The chemical problem at this site is how to cover a broad patch of leucine, phenylalanine and alanine side chains while also satisfying the charged and polar groups scattered through it. The target is a PurM-like C-terminal domain-containing protein from Rhodobacterales, possibly a single domain of it, and the binder is a helical miniprotein of 73 residues. Every structure here is predicted, and every verdict on binding is computed from those models rather than measured.

Target sequence: MAAADLIAGQPQAGDLLVVIGDTQGHLGQSALLAEAFGIEAGPPPPVDLAAEIASAKTLLANRKLVQAARDLGDGGLALTAFRMADAAGLGLMLRSGDIGQLFGEDQARYLVAIRPGDLPNVQAQGVRVTEVGTLGGDTVTLGTDTAPLAELSKLYRTAFATALGV

Starting binder: MSKSKRYSILIFVLLRMMLEEIVEEVERNGEGPEVLEEKVEKILEHVKDYVDEENFEKMKEVIFEELRRWRRR

Modelled complex:
């Protein structure tokens, strides 16, 4: 059970997105990612128990500030942030357009939403804490790619409904 | 002009999310691989206008290889 499973909640418009843990951009072995962006896979990230413990402790030490949390894993920052935003019906802005930052699957990381006034109160406890974006608005922006939230929501819902036979 | 429609980051994320969710739905319903592939094909038809035609068939090939890997998880 991941430490993020102990935090229940949904983010609100205006929340900051923060990553607890180091992102070096290890892309893993995704053939779909390689086909989509022409990127060679790098070596997988090492498993580091000390880093896992440190990131989990940092998440839990800040739990009262955390509005929502998810483990960063398959699909990296981009997919995880999109899922968090979609579940809350919010727009999303991630500052980086770098494929390694967006899709790196480095271990021992959490994505959290915090209120913007609480950023100075976050206690890093020897772990990197990085502001990566914001939730809210009526668009989804991943680096330089942007589209209306409503358009993406419509495409998703229409495609899924057709696949299910409705 | 159509080259600007190659693999946008947004379309890739959306496609990845839909594929993972359809796999979960098929597994929840106890459906077999033929049903999964039919449903994935329908999802791909909704996104094909956002991907270069020349790359669409290659993308489908890669996706079905990834789906076989996801089913073994």
């Amino acid at each position: 059970m991941a430490a993020a499973d102990l935090i229940a909640g949904q983010p609100q418009a205006g929340d900051l997105l923060v990553v607890i843990g180091d992102t070096q951009g290890h892309l893993g072995q995704s053939a779909l990612l390689a086909e989509a962006f022409g990127i060679e896979a790098g070596p997988p990230p090492p498993v580091d128990l000390a880093a896992e413990i440190a990131s989990a402790k940092t998440l839990l030490a800040n739990r009262k500030l955390v509005q929502a949390a998810r483990d960063l894993g398959d699909g990296g920052l981009a997919l995880t942030a999109f899922r968090m935003a979609d579940a809350a019906g919010l727009g999303l802005m991630l500052r980086s357009g770098d494929i390694g930052q967006l899709f790196g699957e480095d271990q021992a990381r959490y994505l959290v939403a915090i209120r913007p006034g609480d950023l100075p109160n976050v206690q890093a406890q020897g772990v990197r804490v990085t502001e990566v974006g914001t939730l809210g608005g009526d668009t989804v922006t991943l680096g330089t790619d942007t589209a209306p939230l409503a358009e993406l929501s419509k495409l998703y819902r229409t495609a899924f409904a057709t696949a299910l036979g409705v | 002009m159509s080259k600007s429609k190659r693999y946008s980051i947004l379309i890739f994320v959306l496609l990845r999310m839909m594929l993972e969710e359809i796999v979960e739905e098929v597994e929840r319903n106890g459906e077999g691989p033929e049903v999964l592939e039919e449903k994935v094909e329908k999802i791909l038809e909704h996104v094909k206008d956002y991907v270069d035609e020349e790359n669409f068939e290659k993308m489908k090939e890669v996706i079905f290889e990834e789906l076989r890997r996801w089913r073994r998880r």

The binder's first helix lies across target Leu79, Phe82, Phe103, Leu142 and Tyr156. Its second helix follows the target's C-terminal helix, and its third sits near target Leu32. Each step swaps binder residues in the reference, meaning the best design so far, and the contact partners named are the target's.

The first step is Phe12→Tyr, in the first helix, where the original ring rests against target Leu33, Phe37 and Phe103. The swap is predicted to be neutral, and the reference stands. Tyrosine keeps Leu33 and Phe103 but loses Phe37. The shared aromatic ring probably does most of the work, with no evident gain from the hydroxyl.

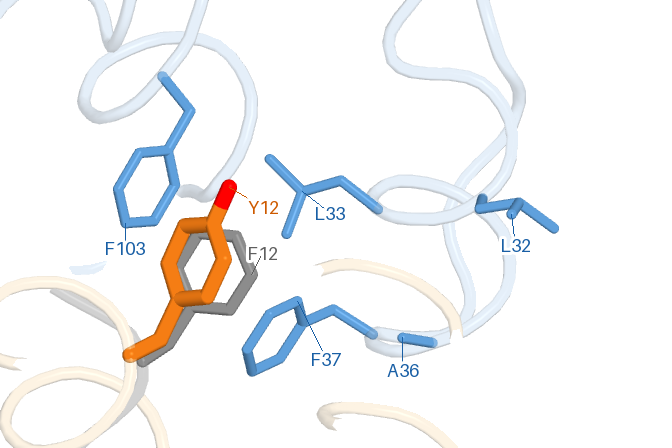
Binder Phe12→Tyr beside target Leu33, Phe37 and Phe103, with the old side chain in gray, the new one in orange and target residues in blue. Here and below, any dashes link polar atoms that lie close in one sampled model; the discussion ignores those that don't recur across predictions.

Next comes Glu66→Ser in the third helix, where the glutamate only grazes target Gln29 and Ser30. The modelled interface deteriorates. Serine brushes Leu32, the binder shifts, and binder Ile9 loses Leu102, Leu142 and its backbone hydrogen bond to Asp145. Serine favors helices less than glutamate does, which may matter, but the local contacts do not explain the movement.

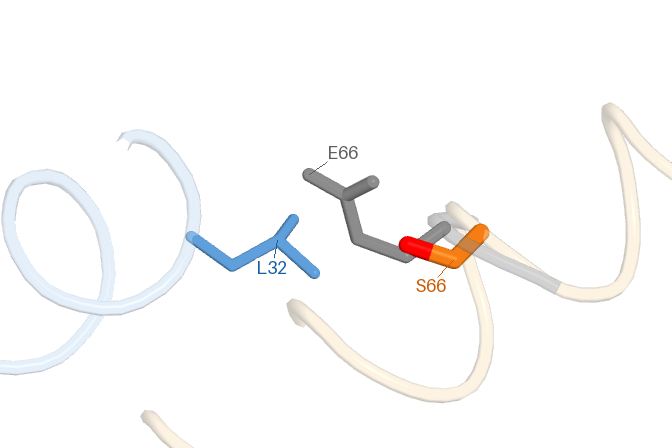
Glu66→Ser near target Leu32, with the old binder laid onto the new pose.

Step three pairs Leu10→Phe with Arg16→Ser, both in the first helix. Leu10 nestles against target Val140, Leu142 and the Asp145–Ala147 strand, while Arg16 leans on Leu79. The pair is predicted to be deleterious. Phe10 leaves that strand for Ala78, Phe82, Phe103 and Leu152, keeping Leu142, and Ser16 gives up Leu79. Binder Ile9 also loses its bond to Asp145. The ring may be too bulky for the leucine's place, though the loss of the arginine could contribute.

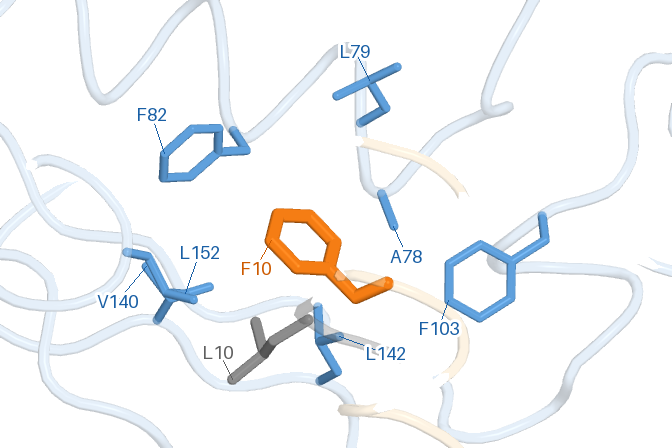
Leu10→Phe among target Ala78, Phe82, Phe103, Val140, Leu142 and Leu152.

Lys58→Tyr and Ile63→Met follow, in the third helix. Lys58 makes glancing contact with target Glu35, and Ile63 has no steady partner. Here the modelled interface deteriorates. Tyr58 reaches Ala36 and Met63 stays clear of the target, while binder Ile9, Val13 and Glu25 lose Leu102, Leu142 and Leu164, respectively. The helices may settle differently, but neither swap can be singled out.

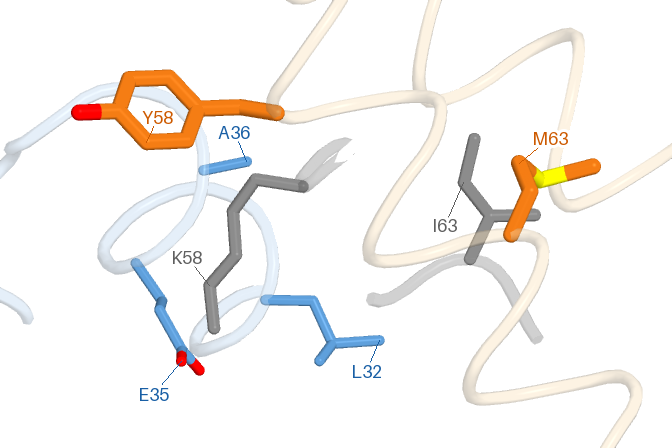
Lys58→Tyr and Ile63→Met, shown with target Leu32, Glu35 and Ala36.

Met59→Gln changes another third-helix residue with no consistent target contact. It is predicted to be strongly deleterious. Glutamine meets target Phe37, but the pose moves and binder Ile9 is pulled from Leu102, Leu142 and its Asp145 hydrogen bond. Methionine may help hold the binder's helices together, a job that a polar amide would do poorly.

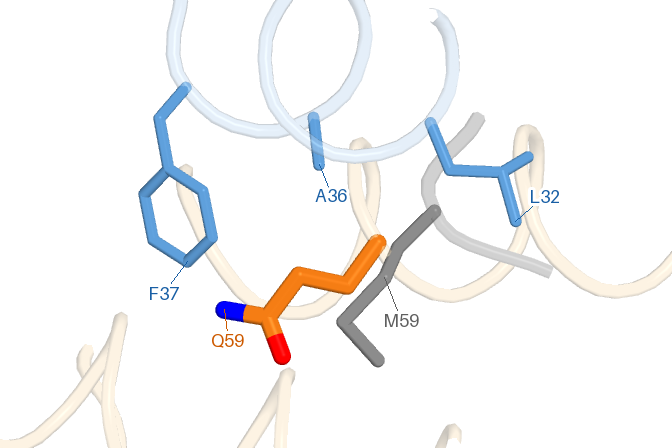
Met59→Gln near target Leu32, Ala36 and Phe37.

Step six combines Met18→Leu in the first helix with Lys42→Arg in the second. Met18 touches target Tyr156 and Ala159, and Lys42 lies along Thr162 and Ala163. The modelled interface improves, and both swaps enter the reference. Each keeps its old partners: Leu18 adds Phe160, and Arg42 adds a hydrogen bond to the Ala163 backbone. Binder Ile22 now reaches Ala163 too. Branched leucine plausibly fits the aromatic surface better, and arginine suits the exposed carbonyls at a helix end, but their shares of the gain are unknown.

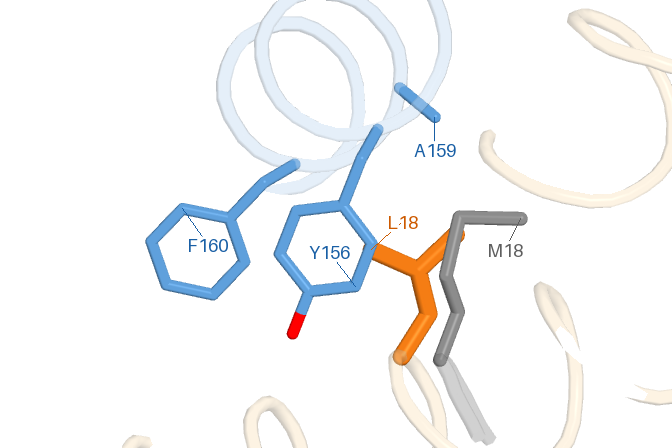
Met18→Leu against target Tyr156, Ala159 and Phe160.

Leu10→Gln is then tried with Asn55→Val. In this reference Leu10 contacts target Val140, Leu142, Asp145–Ala147 and Leu152, with a backbone hydrogen bond to Asp145; Asn55, in the third helix, skims Ala36. The predicted effect is neutral, so neither is kept. Gln10 touches Phe82, Leu142, Ala147 and Leu152 and hydrogen bonds to the backbone of Val140 and Asp145, while Val55 has no steady contact. Pairing the amide with the strand's backbone may offset the cost of putting a polar group among hydrophobic ones.

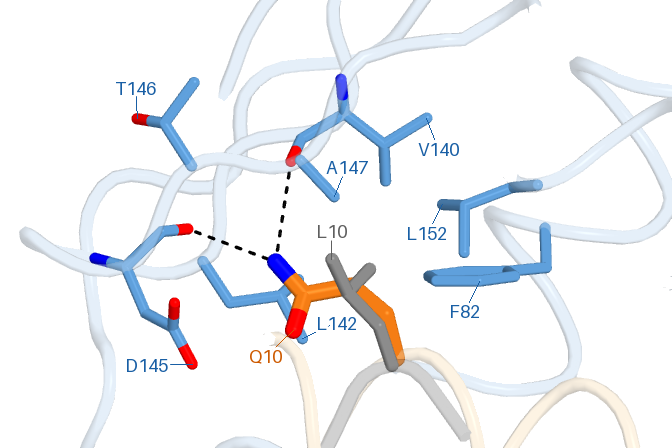
Leu10→Gln with target Phe82, Val140, Leu142, Asp145, Ala147 and Leu152.

Step eight is Lys58→Ala alone, shortening a side chain that now rests on target Ala36. The modelled interface deteriorates sharply. Alanine still touches Ala36, yet the binder shifts: its Ser8 loses a backbone bond to Asp145, and its Ile9 loses Leu102 and Leu142. The damage seems tied to the changed pose, which the contact at position 58 does not explain.

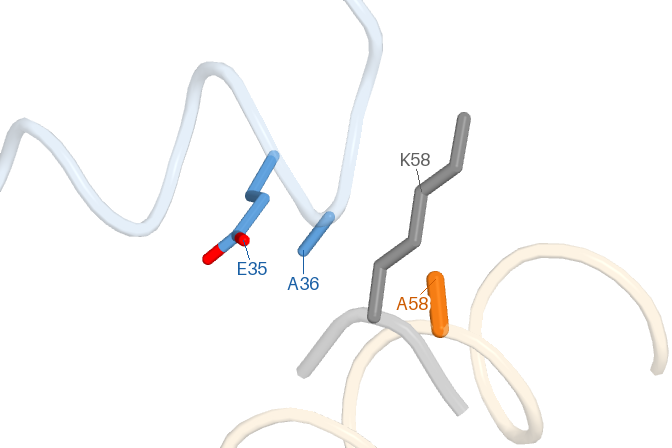
Lys58→Ala beside target Glu35 and Ala36.

Ser8→Pro alters the start of the first helix, where the serine's backbone hydrogen bonds to target Asp145. This swap is predicted to be beneficial and joins the reference. Proline has no backbone NH to donate and only brushes Phe37 and Asp145, while binder Met1 gains Leu155. Proline is well suited to the first turn of a helix, so it may steady the neighboring Ile9 and Leu10 against the target strand.

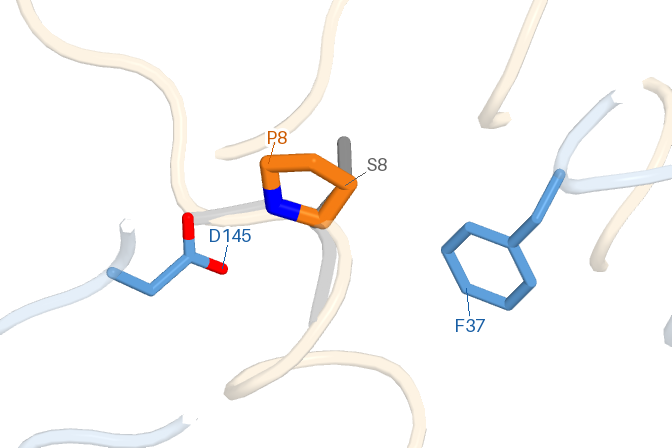
Ser8→Pro near target Phe37 and Asp145.

The next step makes Leu10→Met and Phe12→Gly. Leu10 sits against target Val140, Leu142 and Asp145–Ala147, and Phe12 against Leu33 and Phe103. Together they are predicted to be strongly deleterious. Met10 preserves the leucine's contacts and backbone bond and adds Leu152, whereas Gly12 has no steady contact. Glycine is the likelier cause, since it removes an aromatic ring and loosens a helix, although it is not tested alone.

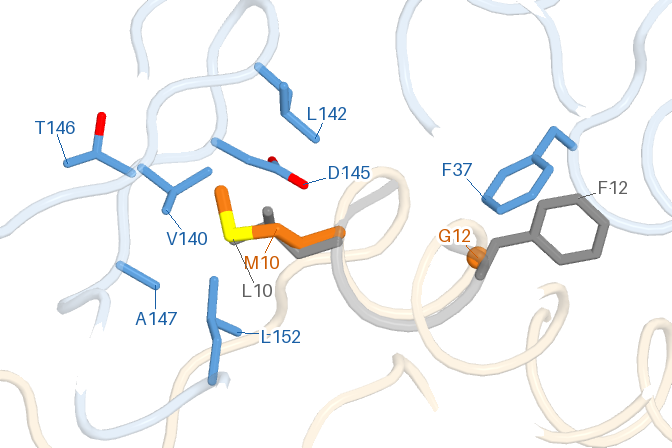
Leu10→Met and Phe12→Gly, with target Phe37, Val140, Leu142, Asp145 and Leu152.

Step eleven brings Leu10→Phe, Lys39→Tyr, Val47→Ile and Lys58→Ala. Leu10 holds the same strand contacts, the second helix's Lys39 and Val47 touch target Ala163 and Leu155, respectively, and Lys58 touches Ala36. A large deterioration of the modelled interface follows. Phe10 gains Leu152 but loses Val140 and the Asp145 backbone bond. Tyr39 adds Leu164, Ile47 keeps Leu155, and Ala58 moves to Glu35. Binder Met1 also leaves Ala147, Glu151 and Leu152. Crowding at position 10 would agree with step three, but any of these swaps could contribute.

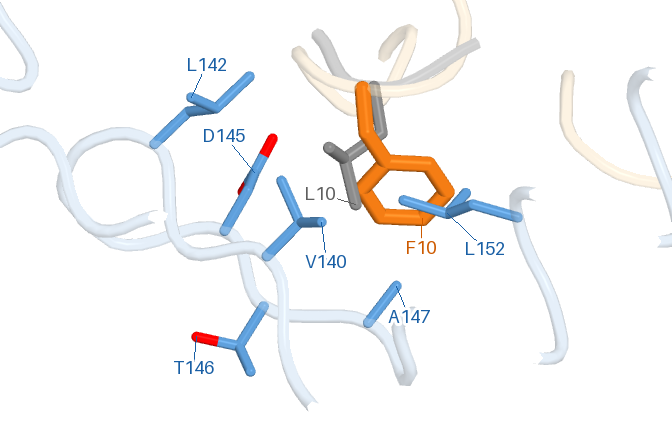
Leu10→Phe beside target Val140, Leu142, Asp145, Thr146, Ala147 and Leu152.

Ile11→Gln, Leu18→Lys, Glu25→Met and Tyr50→Arg arrive together. Ile11 grazes target Leu155, Leu18 covers Tyr156, Ala159 and Phe160, Glu25 lies against Leu164, and Tyr50 rests on Leu155. The set is predicted to be strongly deleterious. Gln11 and Met25 have no steady partners, and Arg50 only skims Leu155 and Ala159. Lys18 stays by both aromatic rings and bonds to the Tyr156 backbone, but loses Ala159. Bringing charges onto this largely nonpolar helix face probably costs more than the new hydrogen bond returns.

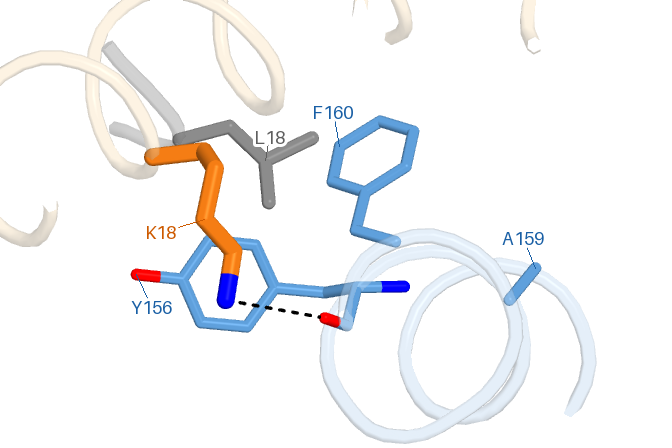
Leu18→Lys against target Tyr156, Ala159 and Phe160.

Glu20→Asp shortens a first-helix residue that forms a salt bridge with target Arg83. The modelled interface neither improves nor deteriorates appreciably, and glutamate stays. Aspartate makes the same bridge, suggesting that the flexible arginine can meet a carboxylate at either length.

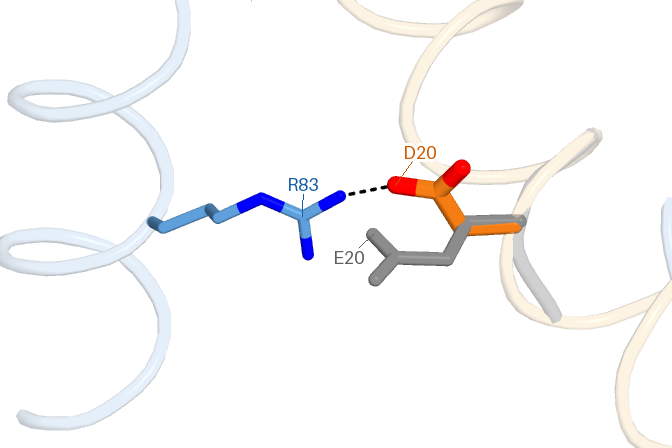
Glu20→Asp beside target Arg83.

In step fourteen the swaps are Ile9→Leu and Glu25→Tyr. Ile9 contacts target Leu102, Phe103, Leu142 and Asp145, bonding to the last through its backbone, and Glu25 touches Leu164. The prediction is neutral, leaving the reference unchanged. Leu9 reproduces the isoleucine's contacts, and Tyr25 adds Phe160. Either aliphatic shape appears to suit position 9, and the extra aromatic contact brings no clear net benefit.

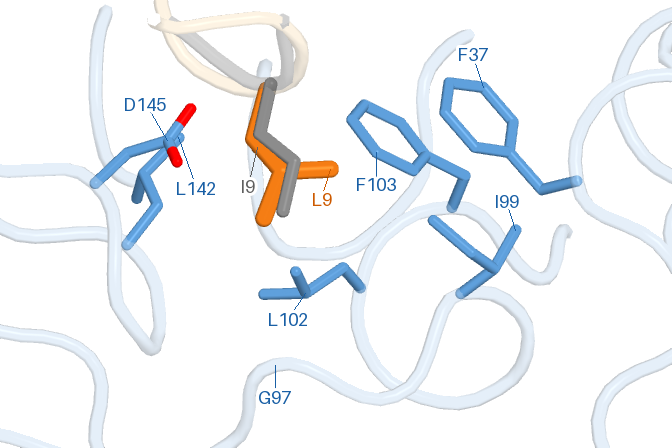
Ile9→Leu among target Leu102, Phe103, Leu142 and Asp145.

Ile11→Phe is next combined with Leu18→Met, the starting residue there. Ile11 lightly touches target Leu155, and Leu18 spans Tyr156, Ala159 and Phe160. The modelled interface deteriorates markedly. Phe11 finds no steady partner, Met18 loses Phe160, and binder Met1 leaves Ala147, Leu152 and Leu155. The result fits a preference for leucine at 18, but the larger ring at 11 may also disturb the binder's own packing.

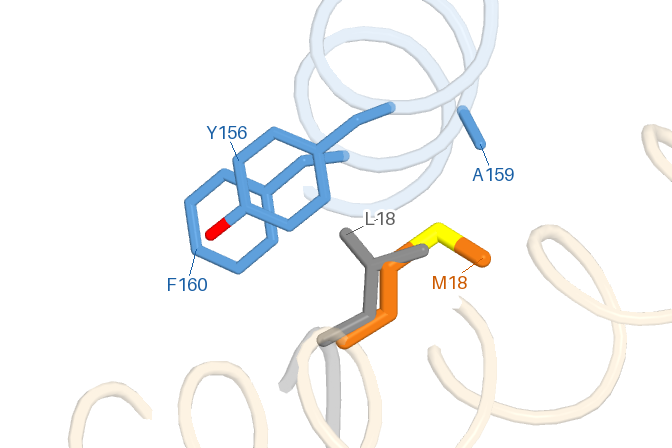
Leu18→Met with target Tyr156, Ala159 and Phe160.

Step sixteen joins Met1→Ser to Lys58→Ala. Met1, on the N-terminal loop, contacts target Ala147, Glu151, Leu152 and Leu155 and makes a backbone bond to Glu151; Lys58 touches Ala36. This pair is predicted to be neutral and is not carried forward. Ser1 has no steady contact, and Ala58 keeps Ala36. The Met1 contacts thus look dispensable, so their loss is a weak explanation for earlier declines. The penalty of Lys58→Ala in step eight seems to depend on context, since this design also carries Pro8 and Ser1.

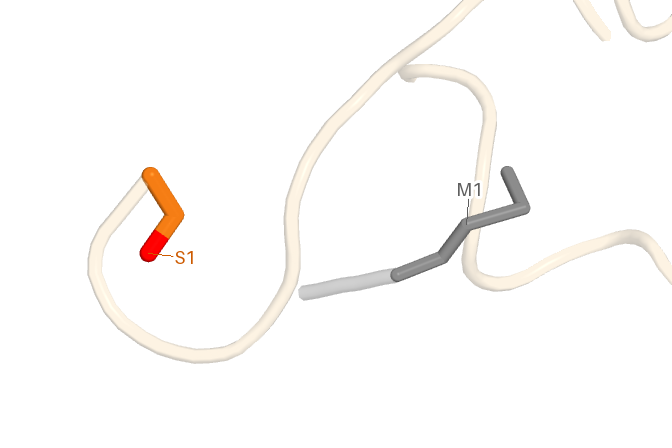
Met1→Ser, with the old binder laid onto the new pose and no target residue close enough to be drawn.

Step seventeen makes Leu14→Ile, Arg16→Lys and Glu21→Asp in the first helix and Ile43→Ala in the second. Leu14 touches target Leu152 and Tyr156, and Arg16 touches Leu79. Glu21 hydrogen bonds to Tyr156 and lies against Phe160, while Ile43 meets Ala159 and Ala163. The modelled interface improves, and all four swaps are kept. Ile14 adds Phe82, and Asp21 retains the glutamate's partners while forming a salt bridge with Arg83, as Glu21 does in the starting model. Lys16 only grazes Gly75 and Leu79, and Ala43 only grazes its old partners. Binder Arg42 gains a bond to the Thr162 backbone. Better fit at 14 and 21, or closer approach allowed by the small alanine, could explain the gain, but no swap is isolated.

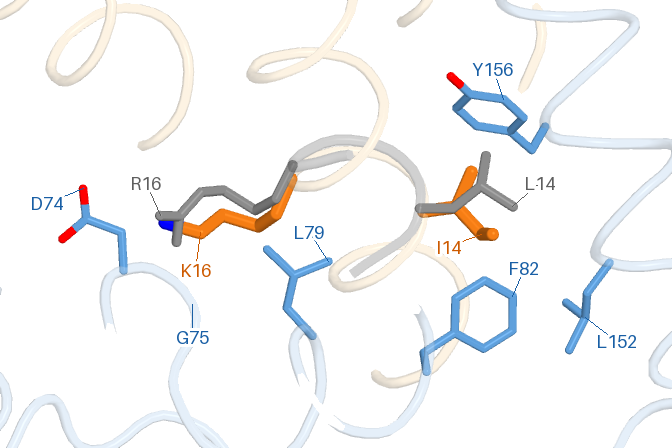
Leu14→Ile and Arg16→Lys, with target Gly75, Leu79, Phe82, Leu152 and Tyr156.

This design is the best overall, carrying Ser8→Pro, Leu14→Ile, Arg16→Lys, Met18→Leu, Glu21→Asp, Lys42→Arg and Ile43→Ala. Its interface is confidently modelled and is predicted to be far better than the starting one.

Final binder: MSKSKRYPILIFVILKMLLEDIVEEVERNGEGPEVLEEKVERALEHVKDYVDEENFEKMKEVIFEELRRWRRR

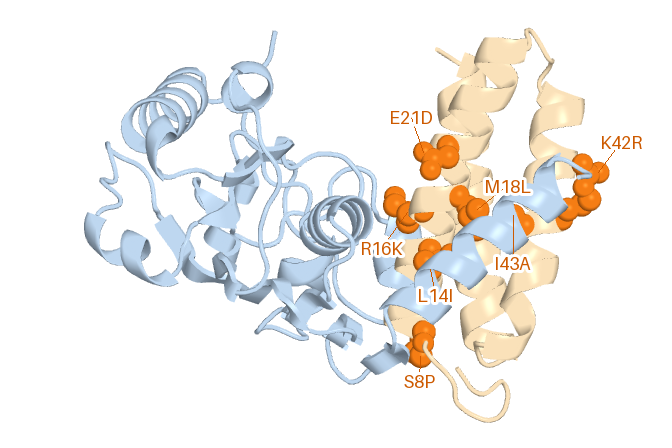
The whole final complex, with the target in pale blue, the binder in pale orange and side chains that differ from the start as orange spheres.

For this target, the predictions favor a first helix that begins with proline at binder position 8 and presents a continuous hydrophobic face. Aliphatic residues at 9 and 10 fit around target Leu142 while their backbones bond to Asp145, though glutamine is tolerated at 10. An aromatic ring at 12 covers target Leu33 and Phe103. Binder Val13, Ile14 and Met17 surround target Phe82, and Leu18 spans target Tyr156, Ala159 and Phe160. At the polar rim, the best model places carboxylates at 20 and 21 against target Arg83, and arginine at 42 against the backbone of target Thr162 and Ala163.

The predictions disfavor glutamine at binder position 59 and serine at 66, and make alanine at 58 risky, although these positions have little direct contact. With less certainty, because the swaps come in groups, they also argue against phenylalanine at 10, glycine at 12, replacing Ile11, and positive charges at 18 and 50 on the nonpolar face around target Leu155 and Phe160.